# Side-chain swaps in a nanobody against a DUF3107 protein

The target is a DUF3107 domain-containing protein from Actinomycetes.

Target sequence: MEVKIGIADSNRELVFKTGMSPEDVRSRVETALTADSKAVLELEDEKGRSFLVSTDKVAYVEIGETVRRPVGFLS

Starting nanobody, numbered sequentially along the chain: EVQLVESGGGLVQTGDSLRLSCAASGSGVFFLVMAWFRQAPGKQRELVARVRLVSRTEYADFAKVRFTISRDTAKQTVYLQMSSLRPEDTAVYYCAVPYGGGRYWGQGTQVTVSS

Folding the sequences together gives this model.
Amino acid sequence: MEVKIGIADSNRELVFKTGMSPEDVRSRVETALTADSKAVLELEDEKGRSFLVSTDKVAYVEIGETVRRPVGFLS
Amino acid sequence: EVQLVESGGGLVQTGDSLRLSCAASGSGVFFLVMAWFRQAPGKQRELVARVRLVSRTEYADFAKVRFTISRDTAKQTVYLQMSSLRPEDTAVYYCAVPYGGGRYWGQGTQVTVSS
């Protein structure tokens, strides 16, 4: 699953693939959104590396395409 | 795709209040920054207010006292409560979010304040 993080005050995106479920990513983003103080958004890529971004520096989080092409009718 | 749907504009008299709403939607997108801008006829579009986190808000000088930005994070909706409206507040009010390396705008909602 691909995750894009838009960086505040920049035209840049951080893009990586994660093994986290969409629900887990949403939960972390929602927790960061509702924090009363500065927090850190921590997500993991497929290799288990942690990406840590201050919530002050995040403009948006997009959960990329998770669609797999179904091939159940052929092959 | 990201969609911004603004509402709440209209014709009001000097001293009235209005509450603008903007619902942001996008498949799998969560916005941490949401903002209101306005554009009066013949003028450049200008920031009115921005919210970054629940407690982090920024206001233009003209808006600091009379306007309040707030958000409903569950609905991804941003509000602009406008009080003590003046004829100079007449403008198209735009919802904005940072997206795709740029800024994405709604269609705008007209606010007209008669004297």

None of these binders was made or tested, and all structures and binding effects are computed predictions.

Mutant 1. The starting nanobody is the baseline, and the swap is F30Y in CDR1. F30 packs against target R26, V29 and I63 and shares a backbone hydrogen bond with target V61. Under F30Y, predicted affinity holds steady. Tyrosine keeps these contacts and adds a hydrogen bond to target R26, which may merely repay the cost of taking its hydroxyl out of water. F30 stays.

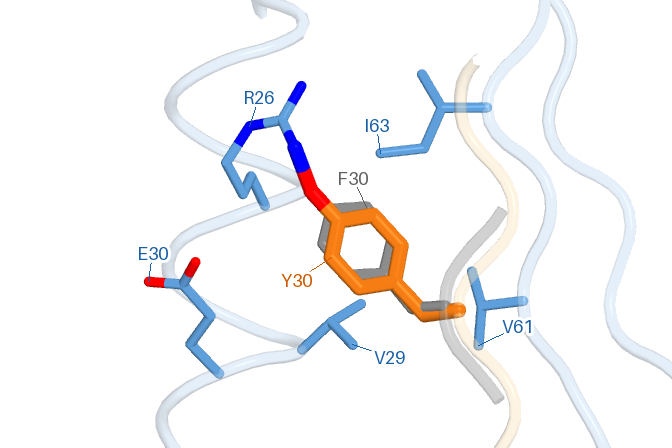
F30Y beside target R26, V29 and I63, with the old side chain gray, the new one orange and target residues blue. Throughout, dashed lines are the polar contacts of just the one model drawn; the text goes by what most predictions agree on, which may be fewer bonds.

Mutant 2. R56N changes a CDR2 arginine that forms a salt bridge with target D56 but also lies near the positive target K38. The swap doesn't move predicted binding. Asparagine finds no lasting contact, so losing an attraction and a repulsion together plausibly evens out. The baseline keeps R56.

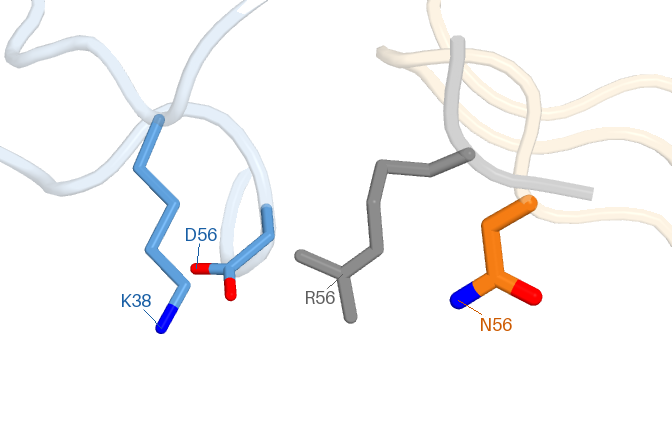
R56N with target K38 and D56.

Mutant 3. L32V shortens a CDR1 leucine that rests on target L33, V58 and A59, with a backbone hydrogen bond to A59. Where L32V is made, computed affinity is preserved. Valine retains all those partners, suggesting that leucine's extra carbon adds little. Elsewhere, binder R52 gains a hydrogen bond while binder F31 and L53 lose packing. The swap is not adopted.

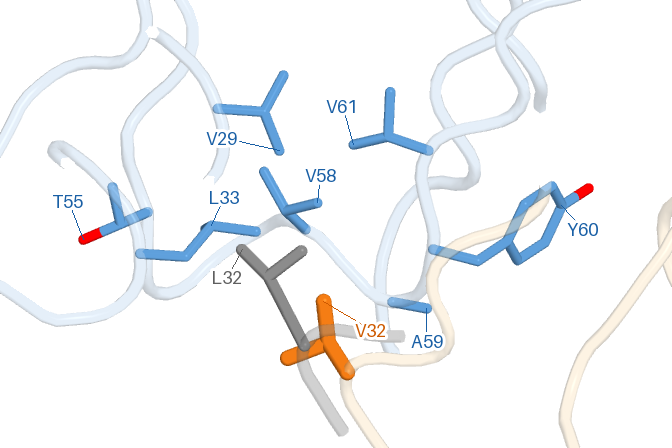
L32V among target L33, V58 and A59.

Mutant 4. L53F and Y99N come together. L53 in CDR2 touches target T55, while Y99 in CDR3 lies against target Y60 and E62 and hydrogen-bonds to E62. With this pair, affinity is expected to decrease sharply. The model cannot place the mutant reliably, so its contacts are unknown. Losing the tyrosine ring is a plausible cause, but the swaps are not separated, and both are dropped.

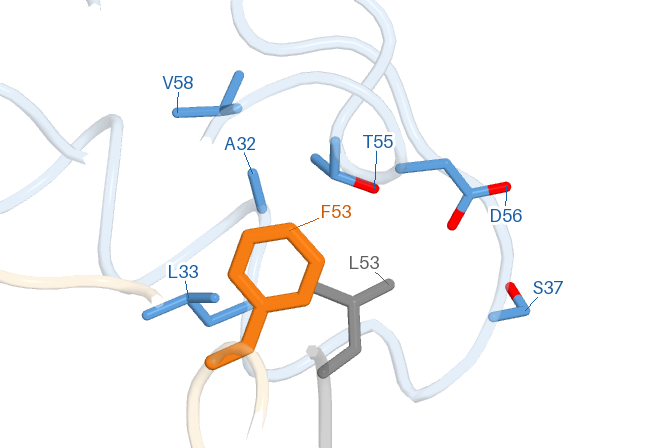
L53F near target L33, T55 and D56.

Mutant 5. L53Y alone replaces the leucine touching target T55. The variant shows essentially unchanged predicted binding. Tyrosine packs against target S37, K38, T55 and D56 and hydrogen-bonds to the backbone of target S37 and A39, yet these additions bring no clear gain. Since an aromatic ring fits here, Y99N becomes the likelier culprit in mutant 4. L53 stays.

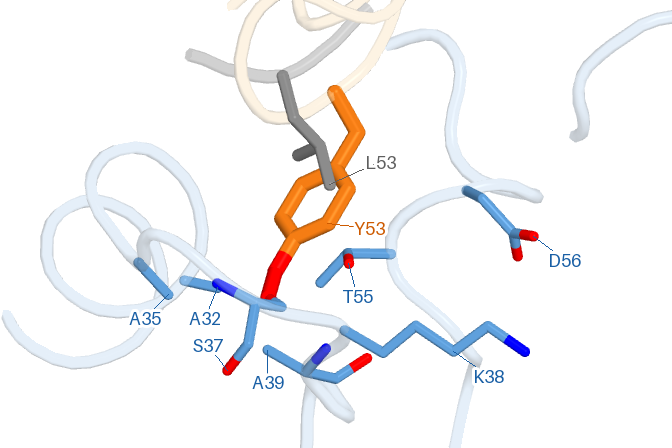
L53Y with target S37, K38, A39, T55 and D56.

Mutant 6. S27D is combined with F30Y in CDR1. S27 only grazes target I63, and F30 sits against target R26, V29 and I63. Under these swaps, modelled affinity stays level. Y30 again hydrogen-bonds to target R26, while D27 has no consistent partner and probably leaves its charge in water. Neither is kept.

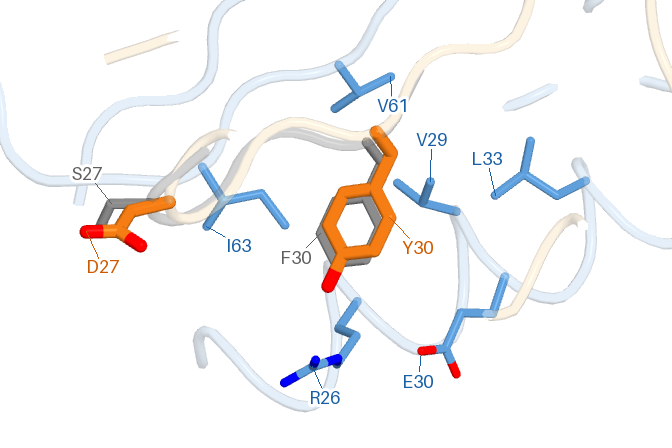
S27D and F30Y near target R26, V29 and I63.

Mutant 7. V29A trims a CDR1 valine that leans on target E62, and G101L enlarges a CDR3 glycine that brushes target N11 and Y60. The pair impairs predicted binding, and no trustworthy bound structure emerges. Alanine may give up useful packing, or leucine may crowd a loop that needs glycine's flexibility. Neither can be singled out, and the baseline stands.

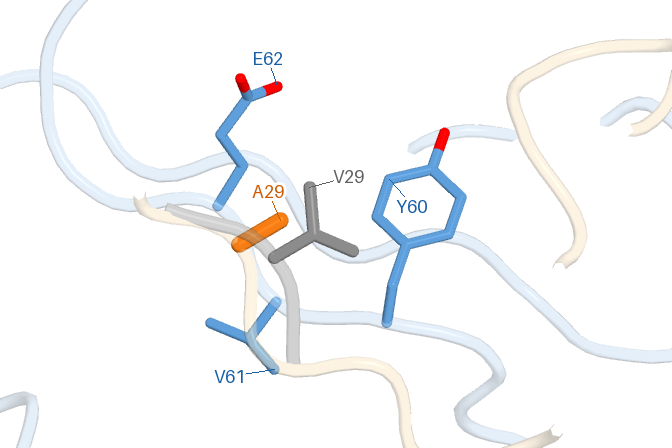
V29A beside target Y60, V61 and E62.

Mutant 8. F30Y is now paired with F31D. F30 contacts target R26, V29 and I63, and its CDR1 neighbor F31 rests against target Y60. Where both swaps are made, predicted affinity falls steeply, and the binding mode is uncertain. Because F30Y alone is neutral, suspicion falls on F31D. Aspartate offers little surface for an aromatic partner and brings negative charge toward a strand carrying target E62. Both are discarded.

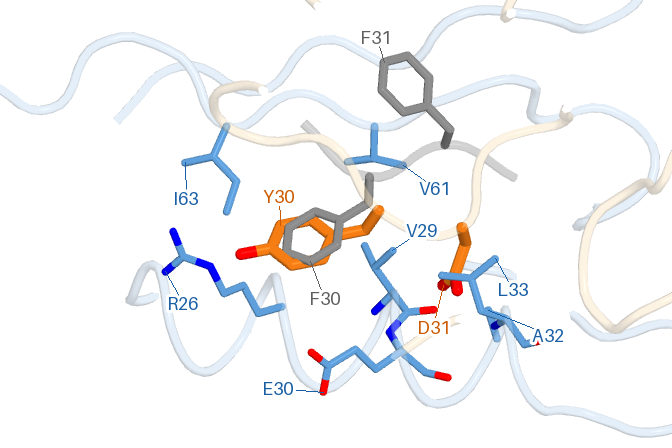
F30Y and F31D, laid onto the baseline's pose, near target R26, V29, V61 and I63.

Mutant 9. V29I and V33I each add one carbon in CDR1. Binder V29 packs against target E62, and binder V33 both touches target A59 and shares a backbone hydrogen bond with it. With these swaps, affinity is expected to increase. The isoleucines pack against the same partners, although the bond at position 33 is not seen in this model. Fuller packing with the same strand-friendly β-branching may explain the gain, but neither swap earns the credit alone. Both enter the baseline.

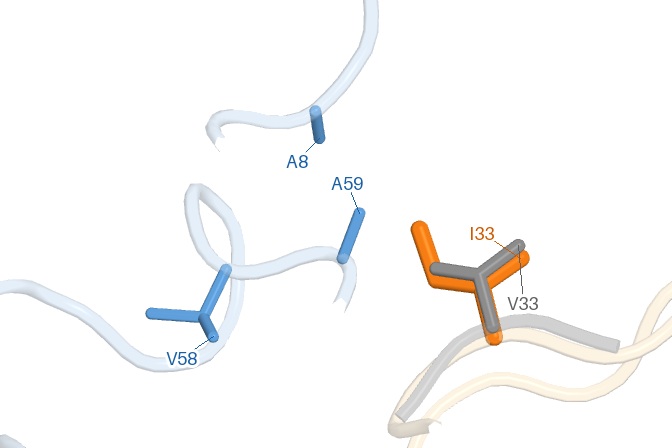
V33I with target A8, V58 and A59.

Mutant 10. I29R puts a positive charge in place of the isoleucine lying on target E62. The variant shows poorer predicted binding. Arginine forms a salt bridge with E62, but binder Y99 loses both its hydrogen bond and its packing there, and binder L53 leaves target T55. The new charge seems to compete for a glutamate that is already well engaged. I29 stays.

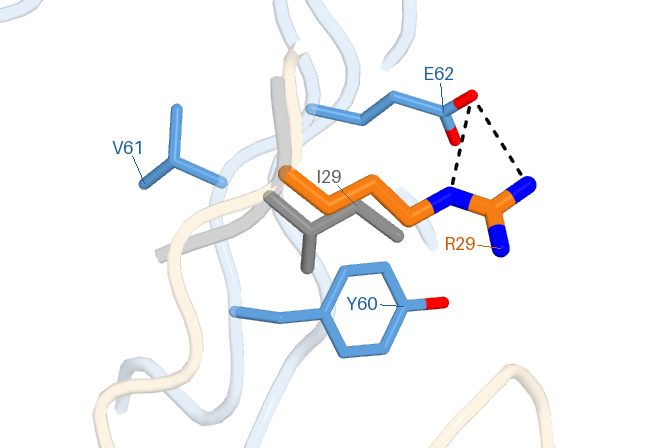
I29R beside target Y60, V61 and E62.

Mutant 11. L32F replaces a leucine that, in this baseline, touches target V58 and shares a backbone hydrogen bond with target A59. Under L32F, predicted affinity goes up. Phenylalanine keeps the bond and reaches target V29, A32, L33, V58, A59 and V61. Its ring appears to fill a hydrophobic space between the target's helix and strand that leucine and valine only partly occupy. F32 joins the baseline.

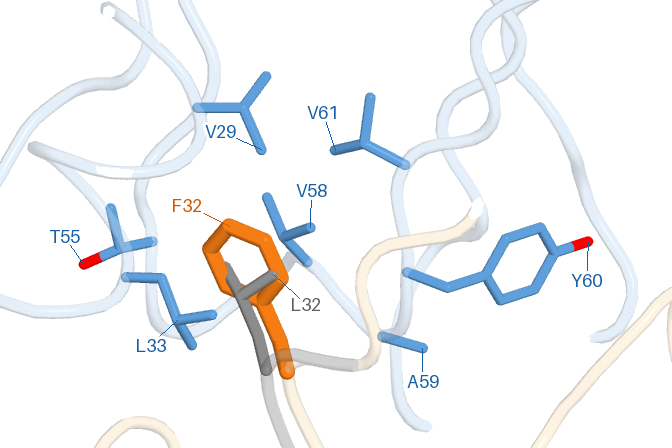
L32F among target V29, L33, V58, A59 and V61.

Mutant 12. I29R returns alongside F32W. I29 rests on target E62, and F32 occupies the space between helix and strand. The combination severely impairs predicted binding. R29 again pairs with target E62, while W32 keeps phenylalanine's partners and adds target Y60, so the contacts do not explain the loss. I29R was unfavorable earlier, and tryptophan may be too bulky, but its own effect is not isolated. Neither is retained.

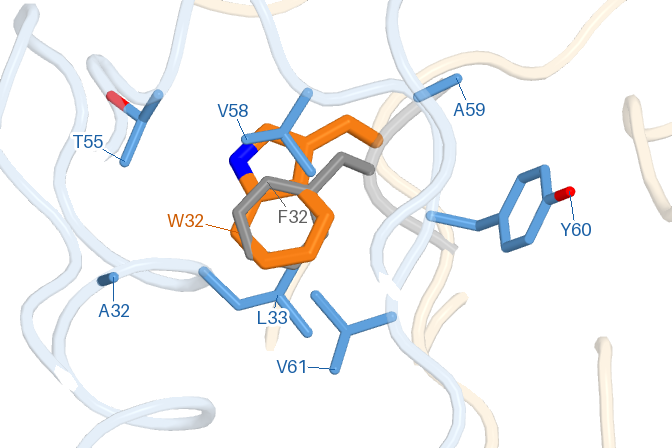
F32W among target A32, L33, V58, Y60 and V61.

Mutant 13. F32M exchanges the ring touching target V29, A32, L33, V58, A59 and V61 for a flexible chain. Where F32M is made, computed affinity drops a long way. Methionine keeps the backbone bond and packs against target L33, V58 and A59, but loses the rest. Hydrophobicity alone seems insufficient, with the ring's breadth and rigidity probably mattering too. F32 stays.

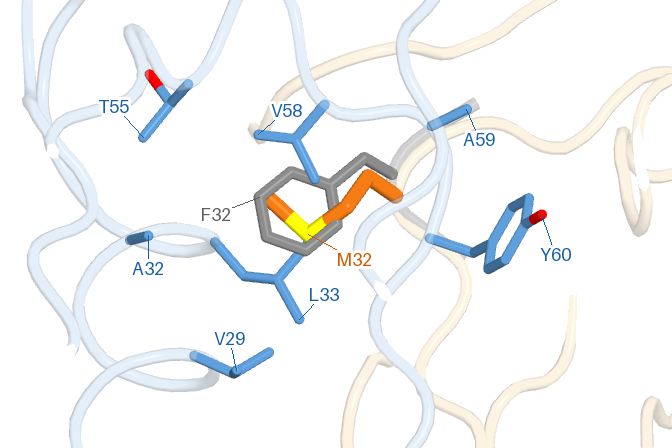
F32M with target V29, A32, L33, V58 and A59.

Mutant 14. F30I removes a ring that now contacts target R26, V29, E30 and I63. After this swap, affinity is predicted to increase. Isoleucine packs only against target V29 and keeps the backbone bond to target V61. Binder F31 regains target Y60, while binder F32 loses V61. These contacts do not readily explain the gain, though a compact β-branched residue may suit the strand pairing better than either aromatic. I30 enters the baseline.

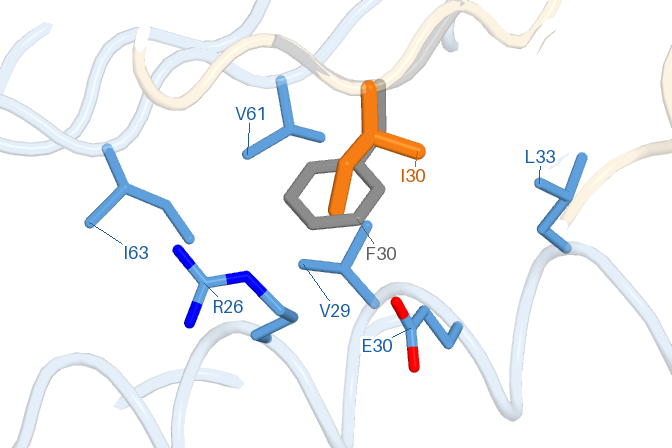
F30I near target R26, V29, V61 and I63.

Mutant 15. G100R adds a side chain to a CDR3 glycine whose backbone hydrogen-bonds to target Y60. The variant shows weaker predicted binding. Arginine keeps that bond and forms a salt bridge with target E62, but lies near the positive target K4. Binder L53 and V54 also lose contact with target D36. Repulsion and the CDR2 shift may outweigh the new ion pair, and G100 stays.

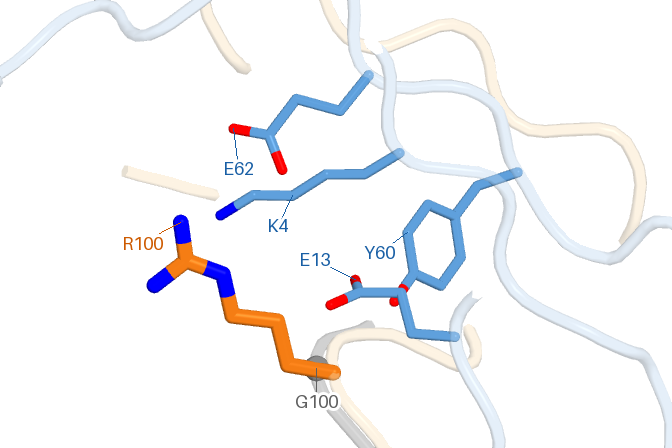
G100R with target K4, Y60 and E62.

Mutant 16. V54G strips a CDR2 valine that packs against target T34 and D36 and hydrogen-bonds to D36 through its backbone. Under V54G, modelled affinity goes down. Glycine makes a backbone bond with target L33 instead, and binder L53 and S55 lose their hold on target D36. With L53 still in place, the loop seems to settle less favorably. V54 is retained.

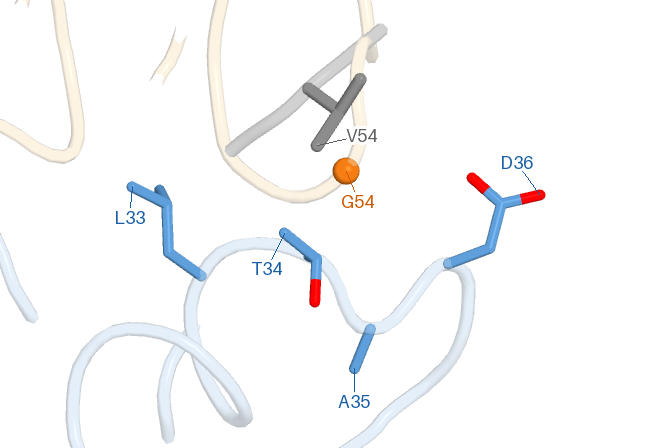
V54G beside target L33, T34 and D36.

Mutant 17. G28L replaces a CDR1 glycine that shares a backbone hydrogen bond with target I63. The swap weakens predicted binding. Leucine keeps the bond and adds packing against I63, yet binder L53, V54 and S55 all lose contacts with target D36. A side chain here may strain the loop or tilt the nanobody. The baseline keeps G28.

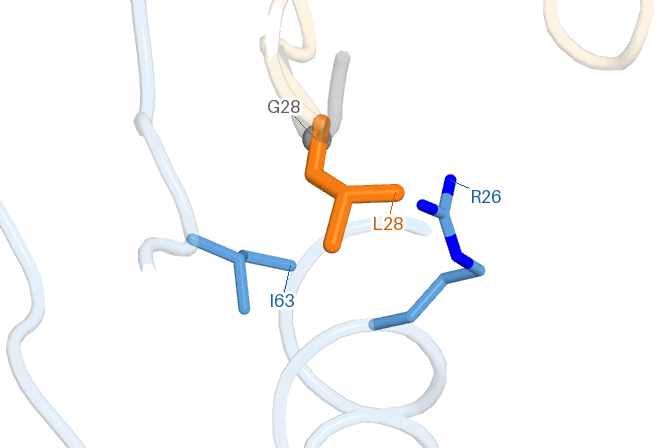
G28L with target R26 and I63.

Mutant 18. L53G and V54G remove neighboring CDR2 side chains. L53 touches target L33, D36 and S37, and V54 touches target T34 and D36. Where both swaps are made, predicted affinity is preserved. G53 makes only glancing contacts, G54 bonds to the backbone of target L33, binder F32 regains target V61, and framework T73 meets target T34. Since V54G alone is unfavorable, the second glycine may let the loop rearrange and compensate. The baseline is unchanged.

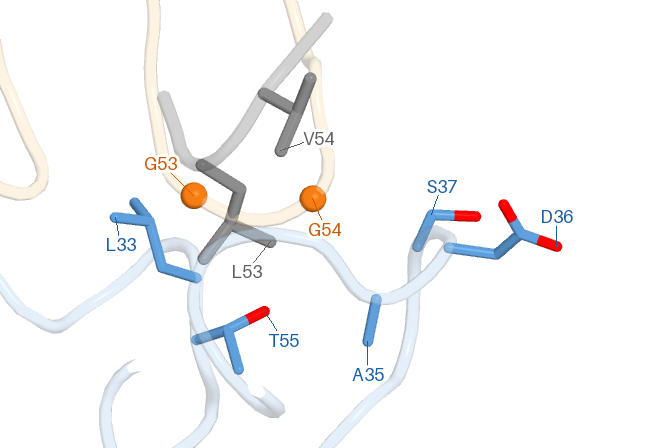
L53G and V54G near target L33, D36 and S37, with the old binder laid onto the new pose.

Mutant 19. F32P replaces the phenylalanine that now packs against target V29, L33, T55, V58 and A59 and bonds to the backbone of A59. With proline here, affinity is expected to decrease greatly. P32 still touches target L33, V58 and A59, but both it and binder I33 lose their backbone bonds to A59. Proline has no amide hydrogen to donate, so it probably breaks the strand pairing as well as underfilling the space. It is not adopted.

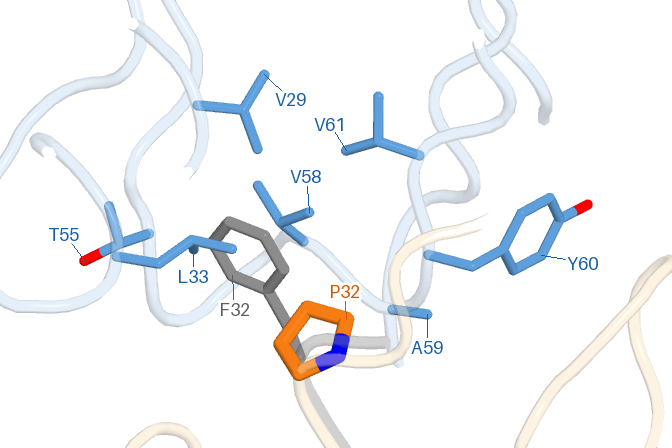
F32P among target V29, L33, V58 and A59.

The best design overall is mutant 14, which carries V29I, F30I, L32F and V33I and is predicted to bind far better than the starting nanobody.

Final sequence: EVQLVESGGGLVQTGDSLRLSCAASGSGIIFFIMAWFRQAPGKQRELVARVRLVSRTEYADFAKVRFTISRDTAKQTVYLQMSSLRPEDTAVYYCAVPYGGGRYWGQGTQVTVSS

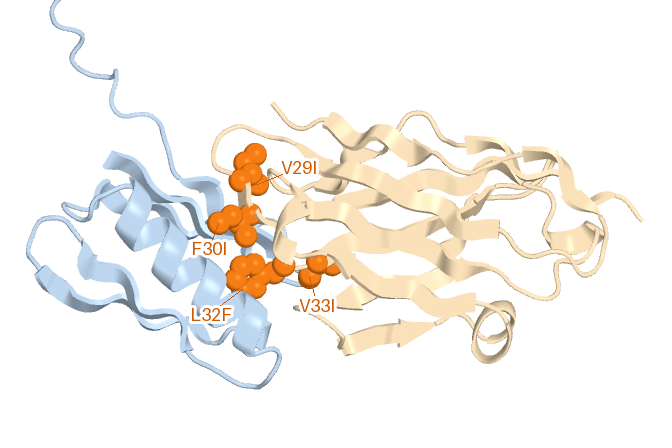
The final complex, with the target pale blue, the binder pale orange and side chains that differ from the start as orange spheres.

Against this target, the predictions favor a CDR1 that pairs like a β-strand, with binder G28, I30, F32 and I33 making backbone bonds to target I63, V61 and A59. Binder position 32 does best with phenylalanine between the target's helix and strand, and position 30 with isoleucine. Isoleucines at 29 and 33 are favored as a pair. Aromatics at binder 31 and 99, beside target Y60 and E62, look worth keeping, though that evidence comes from double swaps. CDR2 contacts the region around target D36 and is more forgiving, especially at binder 53 and 56.

The predictions argue against proline or methionine at binder 32, leucine in place of G28, a lone glycine at 54, and arginine at 29 or 100 next to target E62. They reward close hydrophobic fit along an intact strand pairing more than added hydrogen bonds or salt bridges.